The starting design is a 66-residue helical minibinder modelled against a bacterial DinB-like domain-containing protein.

Starting design: DLLRRIERLIERLAKRLLRKGVTDEDELYSRFQAAVDKYLPLLSDDEALYVYYVIERAIYRIIAEQ

Target: MGAGFHVNDADRALLRQLRTLLLHLHKTLIDWQREEYELDHGTLQTTHLLQVIFNDEAFAWLRSMSGLIVRIDEALETRGQAPHKGGPYDAKGGPYEEPSIAPLVAQARELASPAAGSVYAERYHAALQELPEAVLAHRDLVTLLKLHNPPASA

A model of the two together, with the target as the first chain:
Amino acid sequence: MGAGFHVNDADRALLRQLRTLLLHLHKTLIDWQREEYELDHGTLQTTHLLQVIFNDEAFAWLRSMSGLIVRIDEALETRGQAPHKGGPYDAKGGPYEEPSIAPLVAQARELASPAAGSVYAERYHAALQELPEAVLAHRDLVTLLKLHNPPASA
Amino acid sequence: DLLRRIERLIERLAKRLLRKGVTDEDELYSRFQAAVDKYLPLLSDDEALYVYYVIERAIYRIIAEQ
Repeated sequence: MGAGFHVNDADRALLRQLRTLLLHLHKTLIDWQREEYELDHGTLQTTHLLQVIFNDEAFAWLRSMSGLIVRIDEALETRGQAPHKGGPYDAKGGPYEEPSIAPLVAQARELASPAAGSVYAERYHAALQELPEAVLAHRDLVTLLKLHNPPASA
Repeated sequence: DLLRRIERLIERLAKRLLRKGVTDEDELYSRFQAAVDKYLPLLSDDEALYVYYVIERAIYRIIAEQ
């Protein structure tokens, strides 16, 4: 079981930027879905907001984004330790491989460019068609992701 | 303040649920929601959304620790 998760300074900066953009986009999309929900159900009081966001099927498509935000928070909370001082060797004497943020970045890329045919893709594109705020947040996210596109390797 | 009190409450409940071995997400959420329910009338919408993220993070940790 991997105990020491370590993220270098450049990767940490990327994750902070990614978290900021995803938080803004997620809130924009939550507010949009809430407005749609309220058209059908009347004003949503704060006392019910948490329950509706978590349990109502209307909000289910947004959970992959909040899940990614949580994973990024966790990666940032463990913070890169002081430079890794060479803990126990890996058992086969190979170089100790640094943990990677690549899965987090890949998930962000999928959310920003979703494959057609899913409920998520349909709702995300609908939001972009209706909300200038969503378009701006989307653009900022895609720009960040393009600047940090990892090279393909075998 | 109130958000920090809620965070500590969620943290304590998370430790109990982990110790009990609860792994069902719907049950975990139900337990966290019940614990914070009395505070929700005191929160703004933004604060309630923050609590949503705190709960999601707690559930993530419990499942990852199993």

The binder's third helix supplies most of the interface. Its Tyr52 rests against target Leu50, Ile53 and Phe54. On one side, binder Asp45 and Asp46 pair with target Arg34 and Lys27; on the other, binder Arg57 and Arg61 pair with target Asp73 and Glu74. The second helix adds contacts from target Thr47 to Phe54.

Nothing here is measured: all structures and effects on binding are computed. Substitutions are made in the running best binder and carried forward only when the variant improves on it.

## Variant 1

After Arg57Asn, the binder is predicted to hold the target far more loosely than the starting design does. Arg57, in the third helix, lies against target Val70 and Glu74 and forms a salt bridge with Asp73. With the shorter, neutral asparagine, the binder cannot be placed reliably, suggesting that reach or charge matters here.

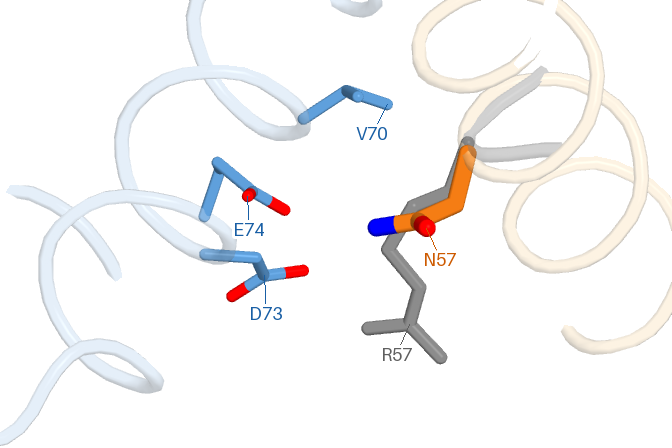
Arg57Asn, with the old side chain in gray, the new in orange, and target Val70, Asp73 and Glu74 in blue. Here and below, any dashes link polar atoms that lie close in one sampled model; the text follows the consensus of the predictions, so the two can differ.

## Variant 2

The predicted effect of Tyr29Arg is improved target engagement. This second-helix position keeps its contact with target Phe54 but loses hydrogen bonds to the backbone of target Leu50 and Gln51. Elsewhere, binder Arg57 gains a salt bridge with target Glu74, which may contribute; the local contacts do not explain the gain. Arg29 is carried forward.

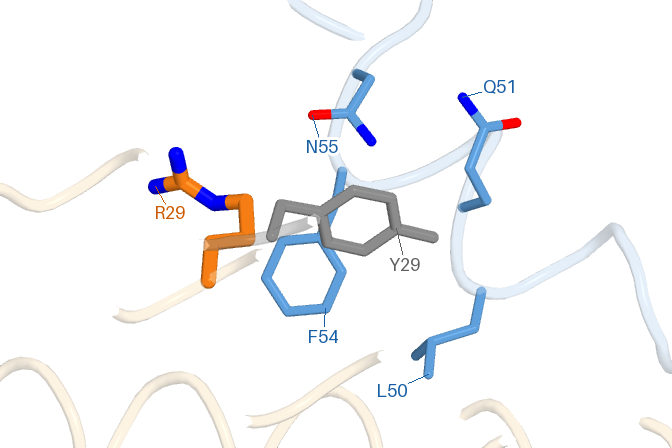
Tyr29Arg beside target Leu50, Gln51, Phe54 and Asn55.

## Variant 3

Tyr60Phe leaves predicted binding about unchanged. Either ring at this third-helix position lies against target Val70, Arg71 and Glu74, so the hydroxyl appears dispensable. The running best keeps Tyr60.

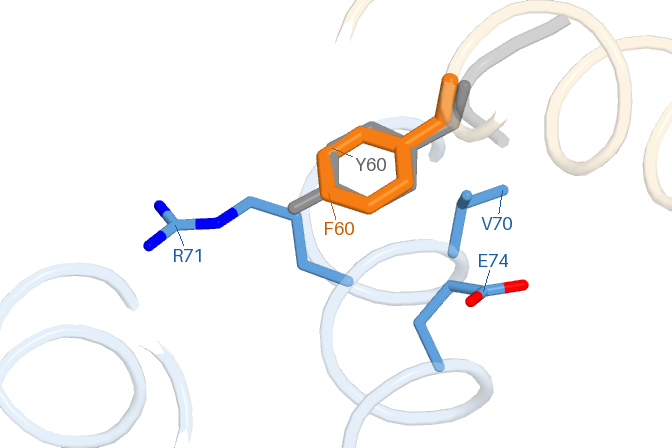
Tyr60Phe with target Val70, Arg71 and Glu74.

## Variant 4

After Asp45Glu, the modelled hold is looser than that of the running best. Early in the third helix, Asp45 pairs with target Arg34, hydrogen-bonds to target Thr46 and touches target Leu49. Glutamate keeps only the salt bridge, so its extra methylene probably spoils the fit even though the charge is conserved.

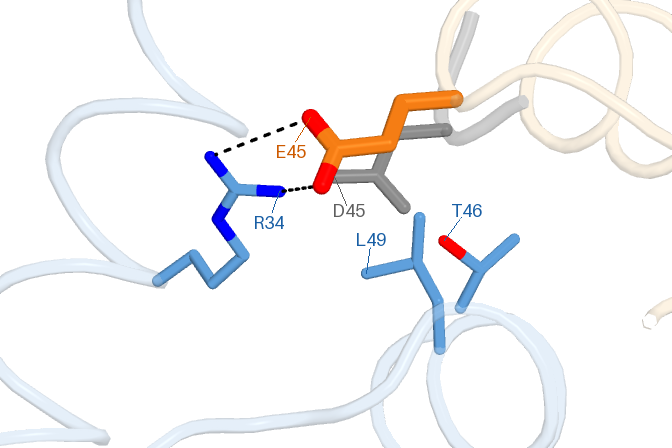
Asp45Glu near target Arg34, Thr46 and Leu49.

## Variant 5

The computed effect of Gln33Tyr with Tyr60Phe is reduced engagement. In the second helix, position 33 trades contact with target Phe54 for Leu50 and Gln51, while position 60 keeps its partners. Because Tyr60Phe alone makes little difference, the bulky Tyr33 is the likelier cause.

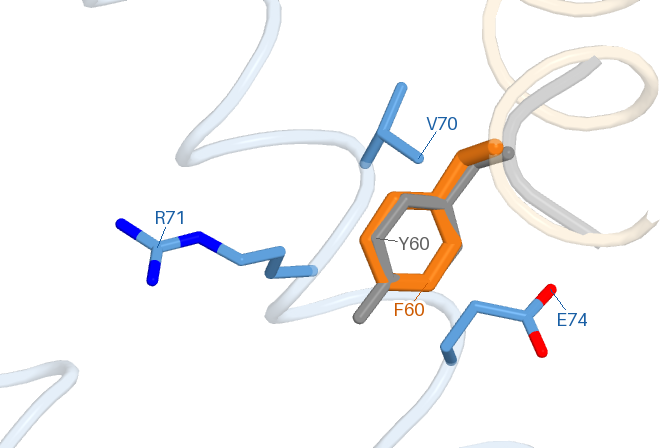
Tyr60Phe beside target Val70, Arg71 and Glu74.

## Variant 6

Leu49Asn greatly weakens predicted binding. The binder's Leu49, in the third helix, lies against target Lys27; with asparagine, no dependable bound arrangement emerges. Lysine has a long nonpolar stem beneath its charge, which leucine probably covers better than a small polar amide can.

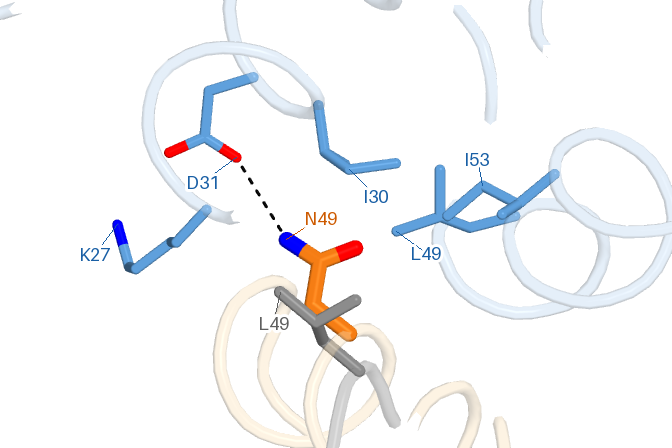
Binder Leu49Asn among target Lys27, Ile30, Asp31, Leu49 and Ile53.

## Variant 7

After Leu40Phe, Asp46Leu and Tyr53Trp, the binder is expected to hold on far more loosely. Position 40, in the second helix, loses target Thr47 and Leu50. In the third, Leu46 cannot form the salt bridge to target Lys27, and Trp53 reaches additionally to target Ser66, Ile69 and Val70 but loses the hydrogen bond to His26. Binder Pro41 also leaves target Thr47, and binder Asp45 loses its hydrogen bond. The blame cannot be assigned to any one substitution.

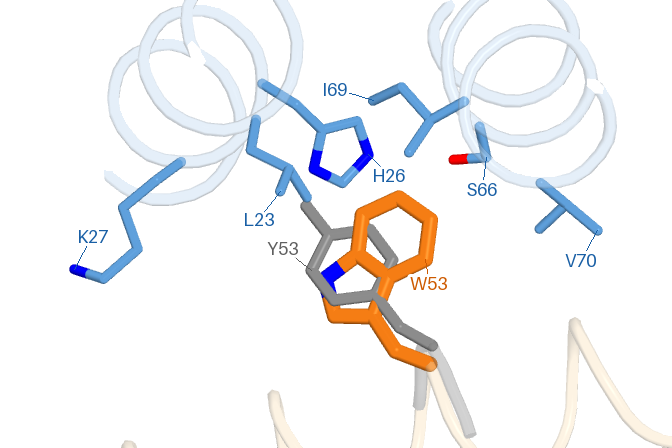
Tyr53Trp among target Leu23, His26, Lys27, Ser66, Ile69 and Val70.

## Variant 8

The predicted effect of Arg57Asn, now made alongside Arg29, is reduced engagement. In this background, Arg57 touches target Val70 and forms salt bridges with Glu74 and Glu77. Asparagine retains target Val70 and hydrogen-bonds to Asp73, apparently a poor exchange for a positive charge on this acidic patch.

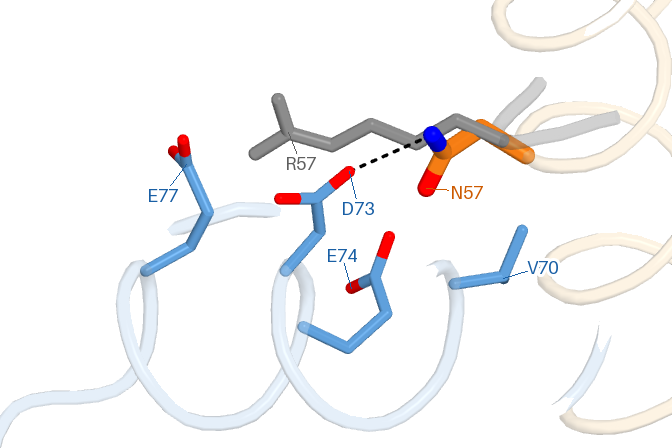
Arg57Asn with target Val70, Asp73, Glu74 and Glu77.

## Variant 9

Tyr52Val weakens modelled binding. Tyrosine spans target Leu50, Ile53, Phe54 and Ser66, hydrogen-bonding to the last, whereas valine reaches only Leu50 and Phe54. The binder's neighboring Tyr53 also shifts from target Leu23 and His26 to Val70 and Asp73. Valine is probably too small to fill this largely nonpolar site.

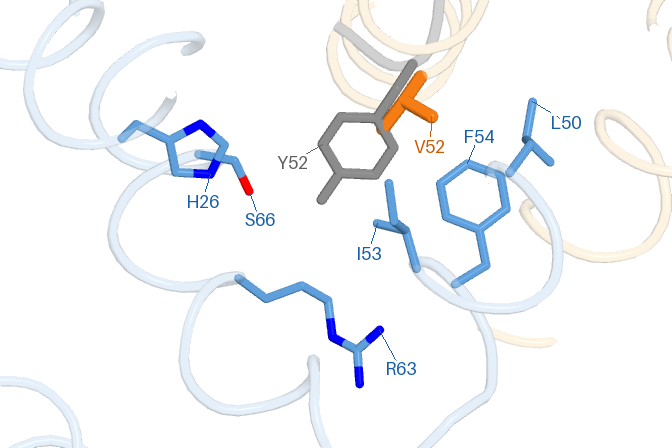
Tyr52Val among target Leu50, Ile53, Phe54 and Ser66.

## Variant 10

After Asp45Gly, Leu49Asn and Tyr52Arg, the predicted hold is far looser, and the binder has no reliable placement. The third helix loses the acid facing target Arg34, the leucine against target Lys27 and the ring beside target Phe54. Leu49Asn is very damaging alone, so the cost of the other two remains unknown.

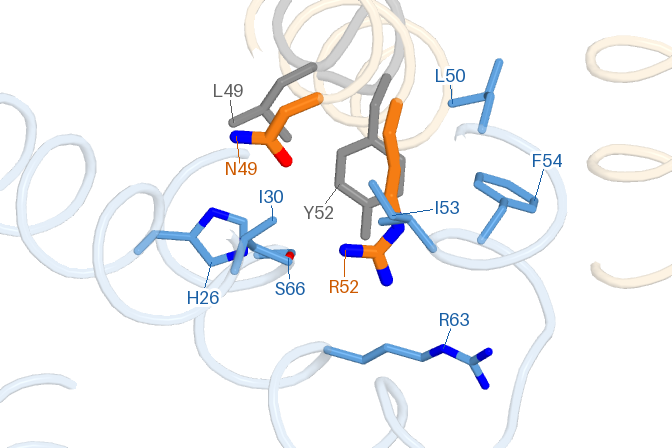
Tyr52Arg and Leu49Asn near target His26, Ile30, Leu50, Ile53 and Phe54.

## Variant 11

The computed effect of Leu40Thr is reduced engagement. Leucine nestles against target Thr47 and Leu50, while threonine only grazes them. The shorter, more polar side chain seems unable to cover this patch.

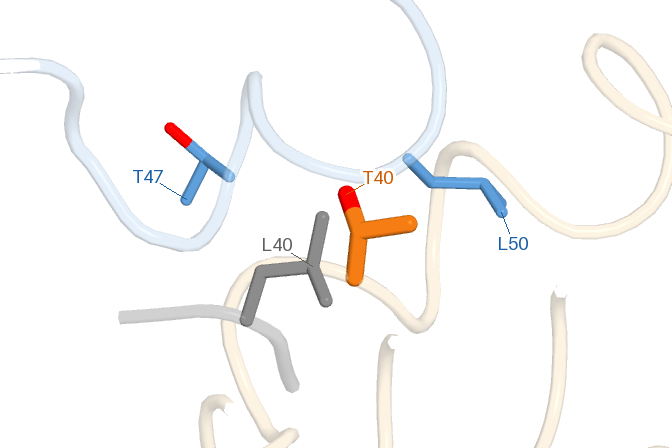
Leu40Thr beside target Thr47 and Leu50.

## Variant 12

Gln33Asp with Leu43Tyr greatly weakens predicted binding. Position 33 moves from target Phe54 to Gln51, while loop position 43 only brushes target Thr46 before and after. The departure from Phe54 recalls Gln33Tyr, but neither substitution is isolated, and the contacts do not explain so large a loss.

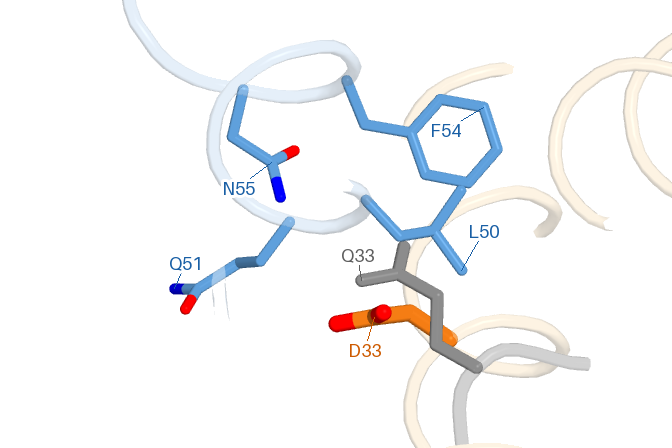
Gln33Asp near target Leu50, Gln51, Phe54 and Asn55.

## Variant 13

After Lys20Glu and Tyr52Phe, the binder is predicted to hold on more tightly than the running best does. Phe52 keeps the contacts with target Leu50, Ile53, Phe54 and Ser66 without the hydrogen bond to Ser66. Position 20, in the first helix, makes no lasting contact in either form. A less polar ring may suit the site, or the altered charge may act at a distance. Both substitutions are carried forward.

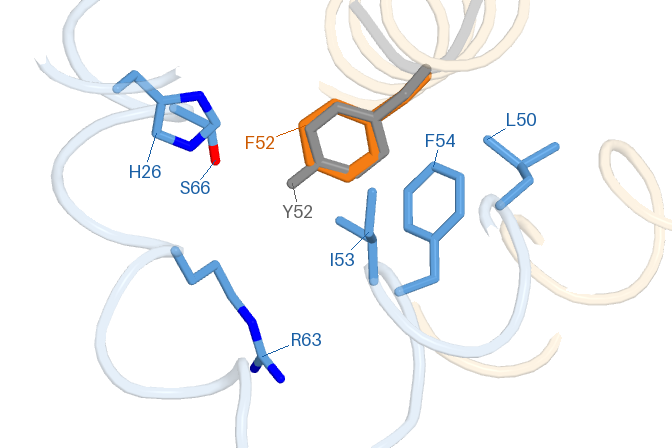
Tyr52Phe among target Leu50, Ile53, Phe54, Arg63 and Ser66.

## Variant 14

The modelled effect of Arg29Ile is improved engagement. Both side chains touch target Phe54, but arginine also places a positive charge near target Arg63. With isoleucine, binder Glu25 forms a salt bridge to that arginine, and binder Glu56 shifts from target Phe54 toward Ser66 and Val70. Relief of repulsion, with the nonpolar contact preserved, is a plausible explanation. Ile29 is carried forward.

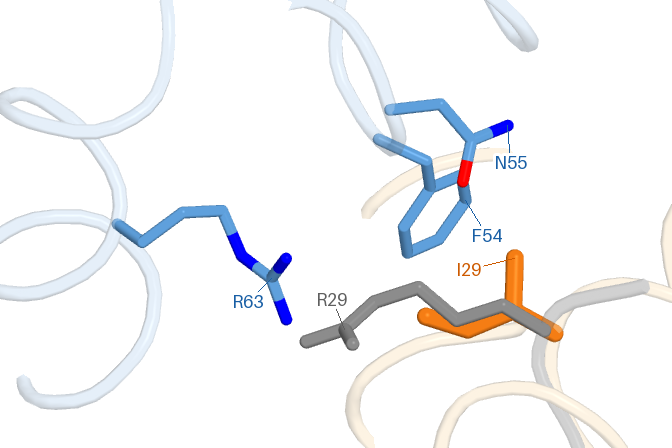
Arg29Ile beside target Phe54, Asn55 and Arg63.

## Variant 15

Together, Ile29Val, Phe52Leu and Arg61Trp greatly weaken predicted binding, leaving no trustworthy complex to inspect. The first two shrink side chains against target Phe54, and the last removes the third-helix charge paired with target Glu74 and Glu77. Any or all could be responsible.

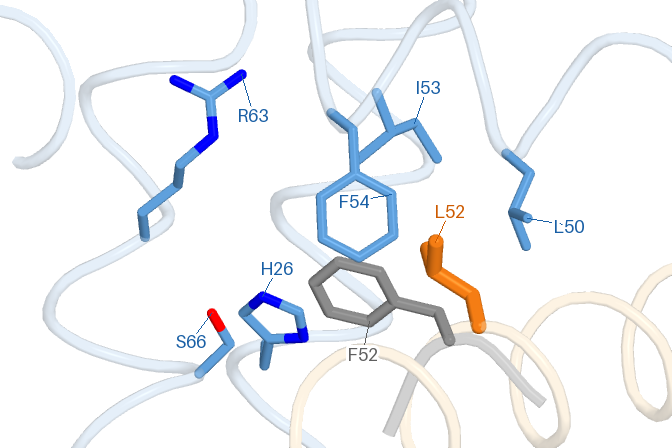
Phe52Leu among target Leu50, Ile53, Phe54, Arg63 and Ser66.

## Variant 16

After Pro41Ala, Ala48Ile and Ala64Arg, the computed hold is tighter. In the third helix, Ile48 settles against target Thr46, Leu49 and Leu50, which alanine scarcely reaches, and position 64 goes from no consistent contact to a salt bridge with target Glu74. In the second, Ala41 largely gives up proline's contact with target Thr47. The gains appear to outweigh that loss, though no substitution can be credited alone. All three are kept.

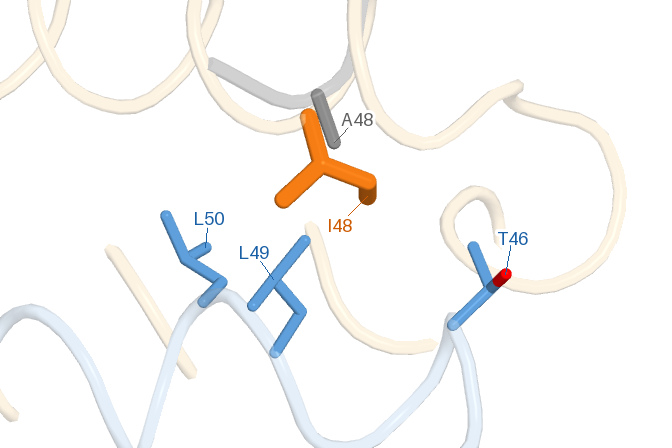
Ala48Ile with target Thr46, Leu49 and Leu50.

## The resulting design

Variant 16 is the best overall: DLLRRIERLIERLAKRLLREGVTDEDELISRFQAAVDKYLALLSDDEILYVFYVIERAIYRIIREQ

It differs from the start by Lys20Glu, Tyr29Ile, Pro41Ala, Ala48Ile, Tyr52Phe and Ala64Arg. Its predicted binding is far better, and its interface is modelled with confidence.

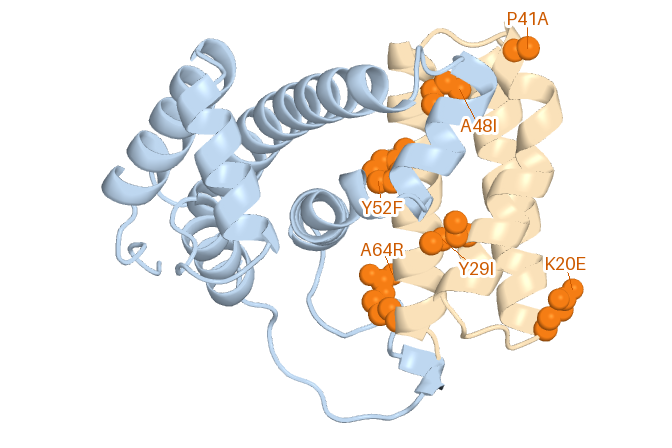
The final complex, with the target in pale blue, the binder in pale orange and side chains that differ from the start as orange spheres.

The predictions favor a nonpolar center flanked by complementary charges. Around target Leu50 and Phe54, they favor an aromatic ring at binder position 52, isoleucine at 29, leucine at 40 and glutamine at 33, with Ile48 supported only as part of a group. Binder position 49 is better served by leucine than asparagine against target Lys27, Tyr53 is retained beside target His26, and position 60 accepts tyrosine or phenylalanine.

On the flanks, the favored binder presents aspartates at 45 and 46 to target Arg34 and Lys27, and acids at 25 and 56 to target Arg63. Arginines at 57, 61 and 64 face the acidic patch around target Glu74, with the clearest evidence for 57. The predictions argue against shrinking the side chains at 40, 49 or 52, lengthening Asp45, removing the charge at 57, or placing a positive charge beside target Arg63.